# Reading a nanobody interface on ParE

The surface this nanobody covers is largely helical, with a stretch of strand and loop near the target's N-terminus, and it mixes hydrophobic and charged side chains. The target is the plasmid stabilization system protein ParE from Epilithonimonas.

Target sequence: MEIEIVWTDRAEKGLFKTIEYLKSNWTKKEILRLEDNIHKFIERIKLQPSLYPKTIRFKHLHKGMVDENNYIVYKINPKKKQIVIINFRDGKQKSIY

Starting nanobody: DVQLQESGGGLVQAGGSLRLSCAASGSFSKALSSGWWRQAPGKEREFVARIMPAGVEDLADSVKGRFTISIDSAENTLALQMNRLKPEDTAVYYCFAYFGTEYWGQGTQVTVSS

Predicted complex (target, then binder):
């Protein structure tokens, strides 16, 4: 049985802003690479939900790097067989996790 | 749970055009990726085209300049406009959408005759 992935509005907005930045300042190649890395990240956590460490500030959240510059924060909802993508952020921003 | 349904396939002569449509129960504008794959008899399914957030498009080299992909947000449909069709484009065309889970349509047959 496959684990369901659910994106919060905050995570969707974070991803959208990153892609808009890449469209304005880089090439399509970087956007395609980002999408591929997100896909790989999601497939990894579906297979191993606890693969990435918990955040320092919020014990029920996990943080993993998608690439050198971006990370995903997510939580595991085992009873619903769900992983919730809480946020998508640039790693150079001040950490709040 | 997202359900996808293709339409617009058929028989067309080489050089002609077809427009495929895909209807979804979920919003295409919220998909991480959505698009089209195709499978010819005896071959593996191959990528055709996709749309990602902020309207970023990616097309296979074999269809660039001939095919166009778009989302109609008002109708919540994903379209593939196929121009200058070749016999090599003959395949079953599948709509897909990725929301962290892959969803696939049942496919629509496109046949391009010489």
């Amino acid at each position: 049985m496959e684990i369901e992935i659910v994106w919060t509005d905050r995570a969707e907005k974070g991803l959208f802003k990153t892609i808009e930045y890449l469209k304005s300042n880089w090439t399509k190649k970087e956007i395609l690479r980002l999408e591929d890395n997100i896909h790989k990240f999601i497939e990894r956590i579906k297979l191993q939900p606890s693969l990435y460490p918990k955040t320092i500030r919020f014990k029920h959240l996990h943080k993993g790097m998608v690439d050198e510059n971006n990370y995903i924060v997510y939580k595991i909802n085992p009873k619903k067989k769900q992983i919730v993508i809480i946020n998508f952020r640039d790693g150079k921003q001040k950490s709040i996790y | 749970d997202v359900q996808l349904q293709e339409s617009g396939g058929g028989l067309v002569q080489a050089g002609g055009s077809l427009r495929l449509s895909c209807a979804a129960s979920g919003s295409f504008s919220k998909a991480l990726s959505s698009g089209w794959w195709r499978q010819a008899p005896g071959k593996e399914r191959e990528f055709v085209a996709r749309i990602m957030p902020a309207g970023v498009e990616d097309l296979a080299d074999s269809v660039k300049g001939r095919f166009t992909i778009s989302i109609d947000s008002a109708e919540n449909t994903l379209a593939l406009q196929m121009n200058r069709l070749k016999p090599e484009d003959t395949a079953v065309y599948y709509c897909f959408a990725y929301f962290g889970t892959e969803y696939w349509g049942q496919g629509t047959q496109v046949t391009v005759s010489s």

Every structure and outcome here comes from a prediction model, and no binding has been measured. Each step makes one or more swaps in the reference, the best design up to that point. Residues are numbered sequentially along each chain, without an antibody numbering scheme.

## 1. G100->T

The backbone of the binder's G100, in CDR3, hydrogen bonds to the target's K46. What happens when it gains threonine's side chain?

Predicted binding is sharply reduced, and the model cannot place the binder reliably. Glycine may be needed for its small size or for backbone angles that threonine adopts poorly.

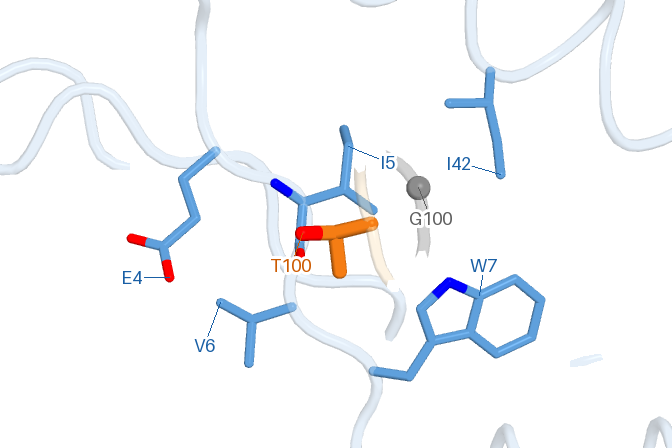
G100->T overlaid on the reference pose near target I5, W7 and I42, with the old residue gray, the new one orange and target residues blue, as in all close-ups. Dashes in these pictures mark polar contacts in a single prediction; some don't hold up in repeat predictions, and the text doesn't count them.

## 2. P53->Y

In CDR2, the binder's P53 rests against the target's I19. How does tyrosine fare there?

The variant is expected to be a weaker binder, with an uncertain position on the target. With its neighbors unchanged, the loop may be unable to accommodate the large ring.

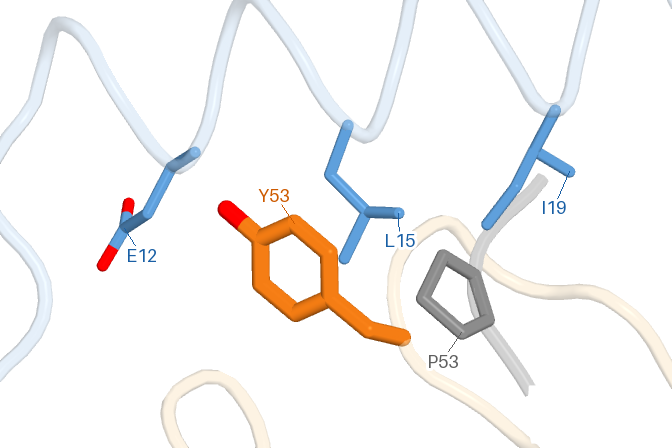
P53->Y beside target E12, L15 and I19.

## 3. R50->G + A54->V + T101->F

The binder's R50 grazes target L32 and E35, while T101 lightly brushes E2 through I5 and K46. Binder A54 lies against target F16 and E20, with a backbone hydrogen bond to K23. What do these swaps do together?

They greatly reduce predicted binding, and no dependable complex emerges. Lost support at 50 or added bulk at 54 or 101 could be responsible.

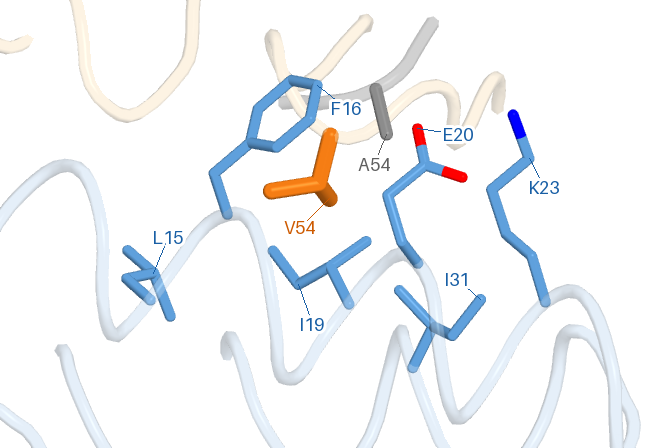
A54->V overlaid on the reference pose near target F16, E20 and K23.

## 4. E102->L

The binder's E102, in CDR3, only just reaches the target's H39. Does replacing its charge with leucine matter?

Predicted binding is strongly reduced, and the docking becomes uncertain. So faint a contact does not explain so large a loss.

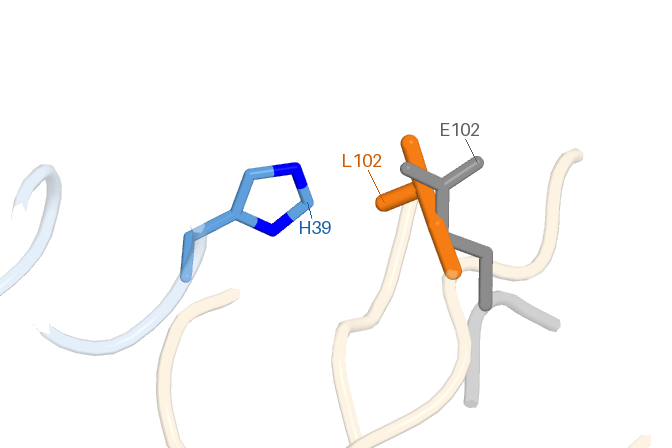
E102->L beside target H39.

## 5. A54->I + V56->Y + Y98->L

Binder A54 meets target F16, E20 and K23, and V56 lies against K23, K28 and I31. Binder Y98 leans on target H39 and I42 and hydrogen bonds to E43. How does this combination compare?

A much weaker binder is expected, without a clear binding mode. Leucine cannot make tyrosine's side-chain hydrogen bond, and CDR2 may be crowded, but these effects cannot be separated.

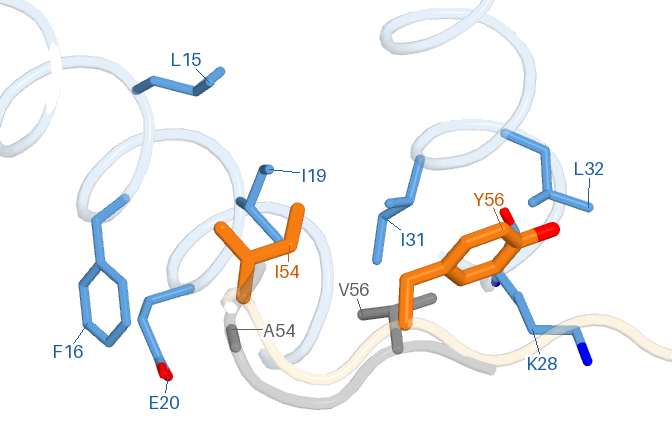
V56->Y and A54->I overlaid on the reference pose near target F16, I19, K28 and I31.

## 6. L32->R + R50->Y + G100->T

The binder's L32, in CDR1, sits against the target's W7. Binder R50 skims target L32 and E35, and G100 bonds to target K46. What follows from changing all three?

Predicted binding is heavily reduced, with no trustworthy pose. G100->T has a similar effect alone, so this says little about the other swaps.

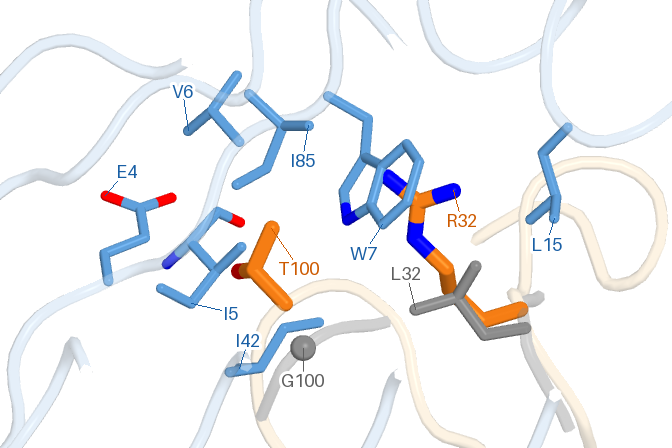
L32->R and G100->T overlaid on the reference pose near target I5, W7 and I42.

## 7. S33->W + Y98->I + G100->N

Binder S33 has a glancing contact with target E35. Binder Y98 engages target H39, I42 and E43, and G100 reaches K46. Is this set an improvement?

It is expected to be a far weaker binder, and its placement is unresolved. Losing the glycine or the tyrosine could account for this, as could tryptophan's bulk.

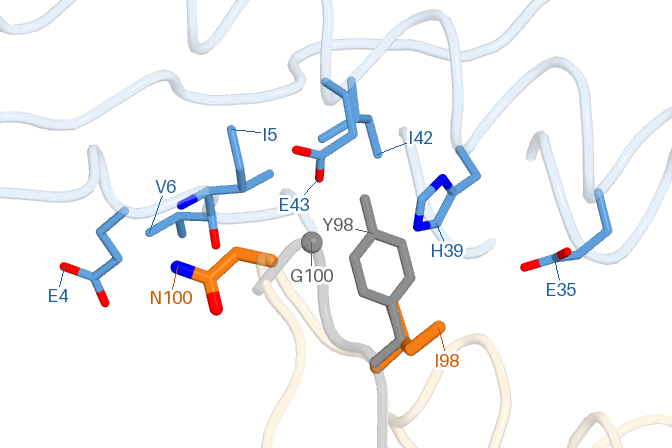
Y98->I and G100->N overlaid on the reference pose near target I5, H39, I42 and E43.

## 8. K30->A

The binder's K30, in CDR1, is just within reach of the target's E12. What does trimming it to alanine do?

Predicted binding is reduced, and the pose becomes doubtful. Opposite charges attract even without close contact, so the lysine may help orient the loop.

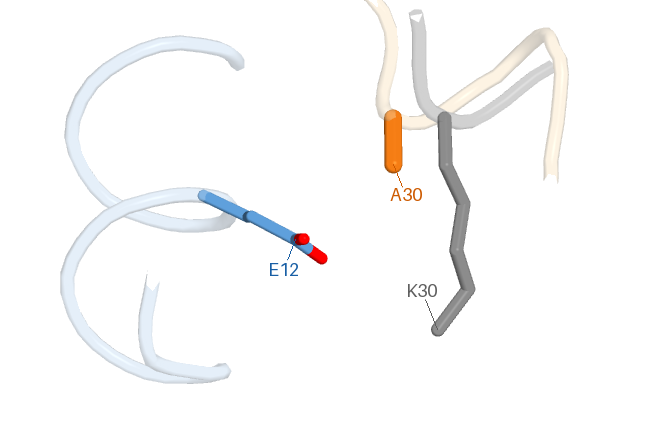
K30->A beside target E12.

## 9. D58->F

The binder's D58, in CDR2, lies against the target's L32. Does phenylalanine suit that hydrophobic neighbor?

Predicted binding is greatly reduced, and the model settles on no reliable arrangement. The ring may be too large, or aspartate's charge may be useful near the target's K28.

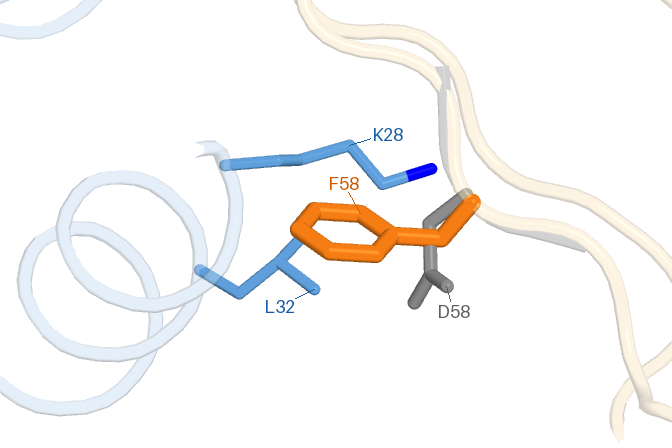
D58->F overlaid on the reference pose near target K28 and L32.

## 10. L32->K

Binder L32 contacts the ring of target W7. Can lysine take over that role?

The result is expected to be a weaker binder, with no secure docking. Although lysine can pair with aromatic rings, this hydrophobic patch probably accommodates a charge poorly.

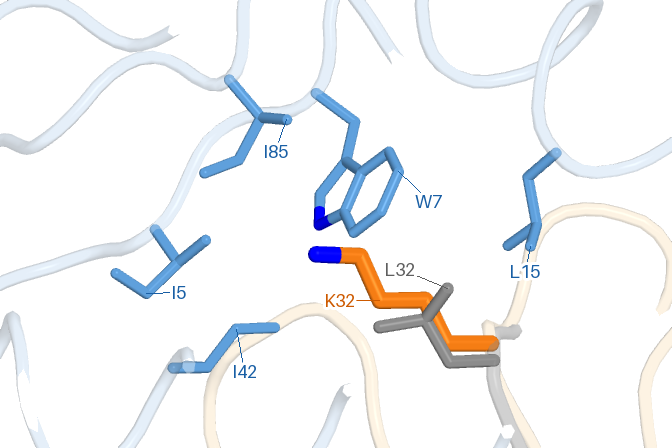
L32->K overlaid on the reference pose near target I5, W7, L15 and I42.

## 11. T101->N

Binder T101 makes only light contact with target E2 through I5 and K46. What does asparagine change?

Predicted binding is improved, and this design becomes the reference. N101 hydrogen bonds to the target's E2 and to the backbone of I3 and I5. An amide both donates and accepts hydrogen bonds, which likely suits the exposed edge of this strand.

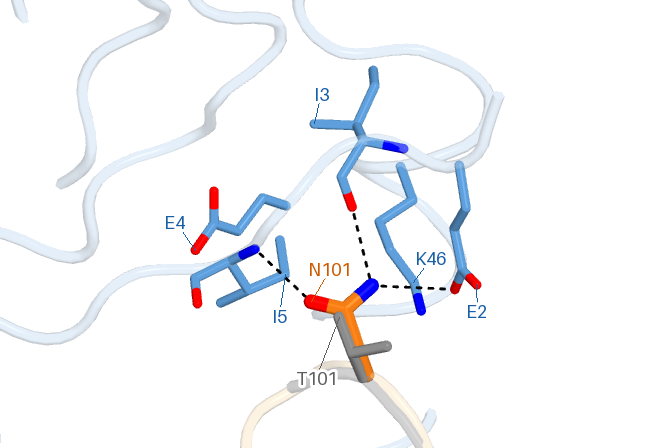
T101->N beside target E2, I3, E4, I5 and K46.

## 12. L32->V + D58->S + G100->T

Binder L32 touches target W7, binder D58 touches target L32, and binder G100 bonds to target K46. How do these swaps fare with N101 present?

Predicted binding is severely reduced, leaving the complex ill-defined. G100->T is a plausible cause given step 1, although the shorter side chains at 32 and 58 may also lose packing.

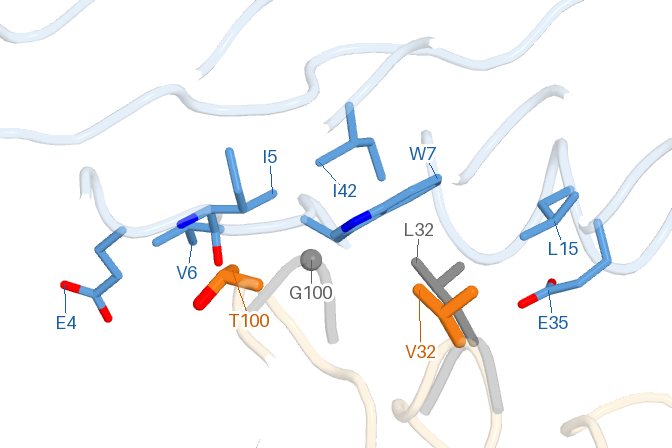
G100->T and L32->V overlaid on the reference pose near target I5, W7 and L15.

## 13. Y98->N

In the current reference, binder Y98 rests on target H39 and hydrogen bonds to E43. Can another polar residue substitute?

The variant is expected to be a much weaker binder and cannot be positioned with confidence. Asparagine probably lacks both the ring surface for H39 and the reach for E43.

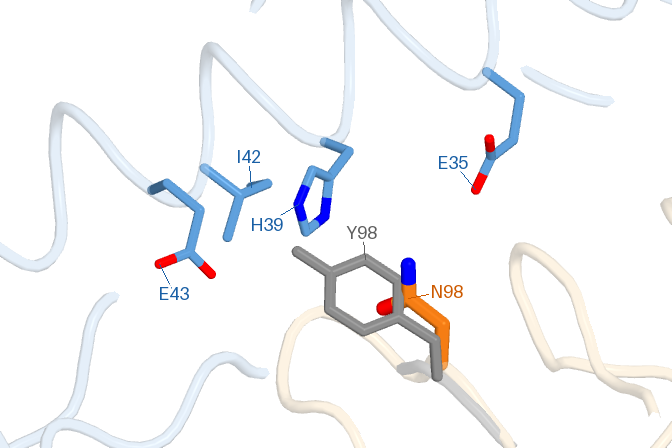
Y98->N beside target H39, I42 and E43.

## 14. K30->N

Binder K30 now lies directly against target E12. What happens with a neutral amide in its place?

Predicted binding is reduced, even though N30 still contacts E12. Together with the alanine result, this suggests that lysine's charge or length matters more than contact alone.

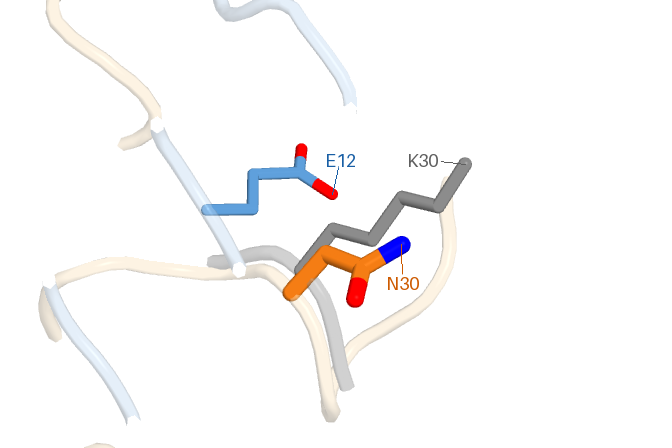
K30->N beside target E12.

## 15. F99->Y

The binder's F99, in CDR3, hydrogen bonds through its backbone to the target's W7. Does adding a hydroxyl to its ring make a difference?

A stronger binder is expected, and the reference now carries Y99 along with N101. The backbone bond to W7 persists and no new contact appears, so the contacts leave this gain unexplained.

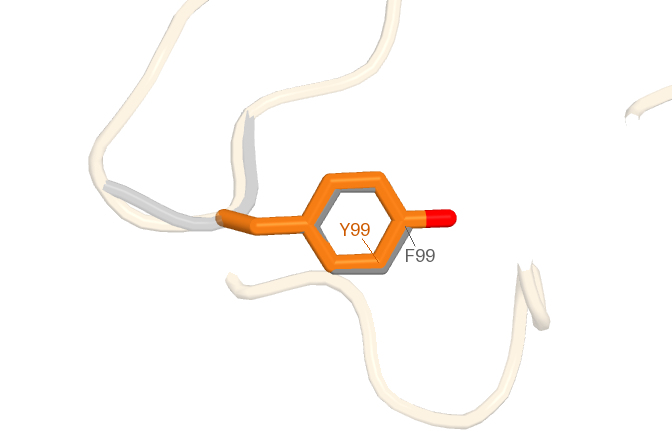
F99->Y, with no target residue close enough to be drawn.

## 16. K30->H + R50->S + G100->K

Binder K30 meets target E12, binder R50 grazes target L32, and binder G100 bonds to target K46. What is their combined effect once swapped?

Predicted binding is drastically reduced, and no convincing pose is found. Positions 30 and 100 have each proved sensitive alone, so either could contribute, while the role of R50 stays open.

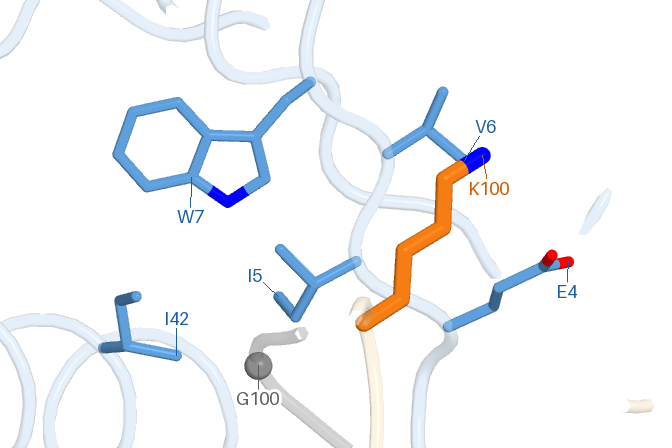
G100->K overlaid on the reference pose near target E4, I5, W7 and I42.

## 17. L32->D + A54->F + D58->E

Binder L32 contacts target W7, and binder D58 contacts target L32. Binder A54 sits against target F16 and E20 and bonds to K23. How does this trio perform?

It is expected to be a far weaker binder, with an unreliable orientation. A charge beside W7 and a large ring pressed against the helix are both possible causes, though neither is isolated here.

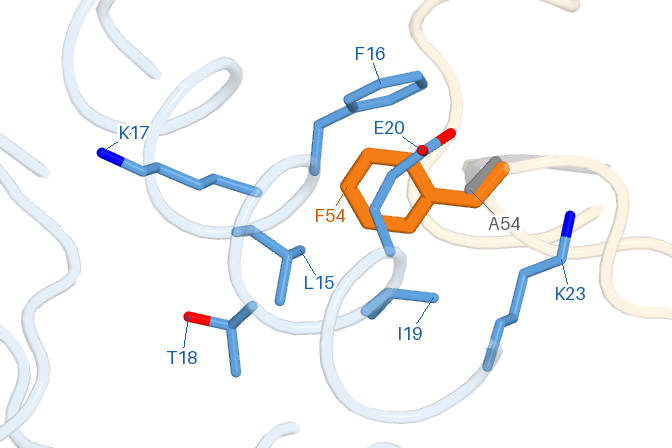
A54->F overlaid on the reference pose near target F16, I19, E20 and K23.

## 18. M52->S

The binder's M52, in CDR2, lies against the target's L32 and E35. What does a small polar side chain do here?

Predicted binding is greatly reduced. S52 hydrogen bonds to target E35 and binder V56 gains contact with target L32, but binder A54 loses its backbone bond to target K23. The new contacts apparently do not make up for that loss and the missing methionine bulk.

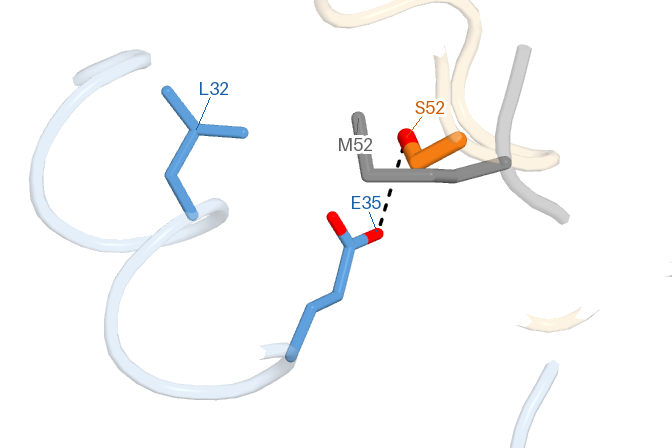
M52->S beside target L32 and E35.

## 19. M52->S + P53->Y + V56->I

Binder M52 touches target L32 and E35, P53 touches I19, and V56 now touches K23 and I31. What happens when all three change?

Predicted binding is greatly improved, and this becomes the reference. S52 hydrogen bonds to target E35, as do the backbones of Y53 and A54. The Y53 ring nestles against target L15, F16 and I19, while I56 covers K28, I31 and L32. Binder E57 gives up its backbone bond to target K28.

M52->S and P53->Y each reduce predicted binding alone, so the gain seems to depend on context. Serine may let the loop settle closer and seat the tyrosine, while isoleucine replaces methionine's packing against target L32. No variant isolates V56->I.

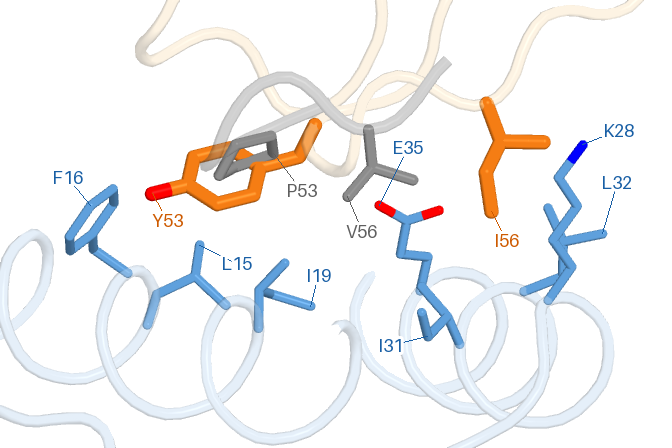
P53->Y and V56->I among target L15, F16, I19, K28, I31, L32 and E35.

## The final design and what the target wants

The best design overall carries M52->S + P53->Y + V56->I + F99->Y + T101->N. It is expected to be a much stronger binder than the starting nanobody, and its interface is modelled with confidence.

Final sequence: DVQLQESGGGLVQAGGSLRLSCAASGSFSKALSSGWWRQAPGKEREFVARISYAGIEDLADSVKGRFTISIDSAENTLALQMNRLKPEDTAVYYCFAYYGNEYWGQGTQVTVSS

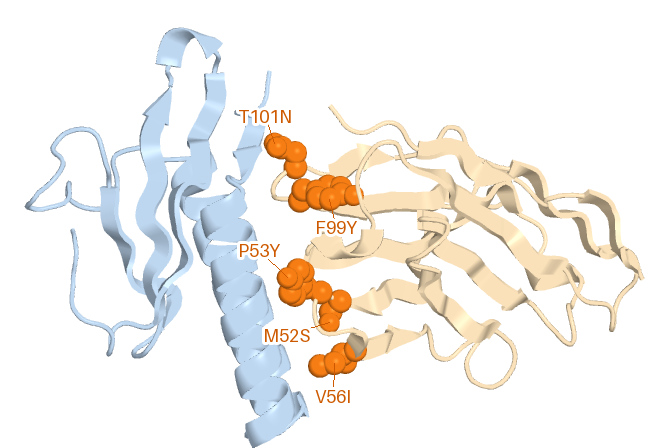
The whole final complex, with the target pale blue, the binder pale orange and side chains that differ from the start as orange spheres.

In CDR1, the predictions favor lysine at 30, which ends up in a salt bridge with target E12, and leucine at 32 against target W7.

In CDR2, they favor S52, Y53 and I56 as a set: a small hydrogen bonder for target E35, a ring for L15, F16 and I19, and a branched hydrophobic side chain for I31 and L32. Binder A54 bonds through its backbone to target K23 and E35, and larger residues there appear only in combinations with reduced predicted binding.

In CDR3, they favor tyrosine at 98 for target H39 and E43, tyrosine at 99 with its backbone bonded to W7, glycine at 100 bonded to K46, and asparagine at 101 along the target's N-terminal strand.

The predictions argue against adding a side chain at binder position 100, placing a charge at 32, removing K30 or Y98, making D58 or E102 hydrophobic, and introducing S52 or Y53 alone.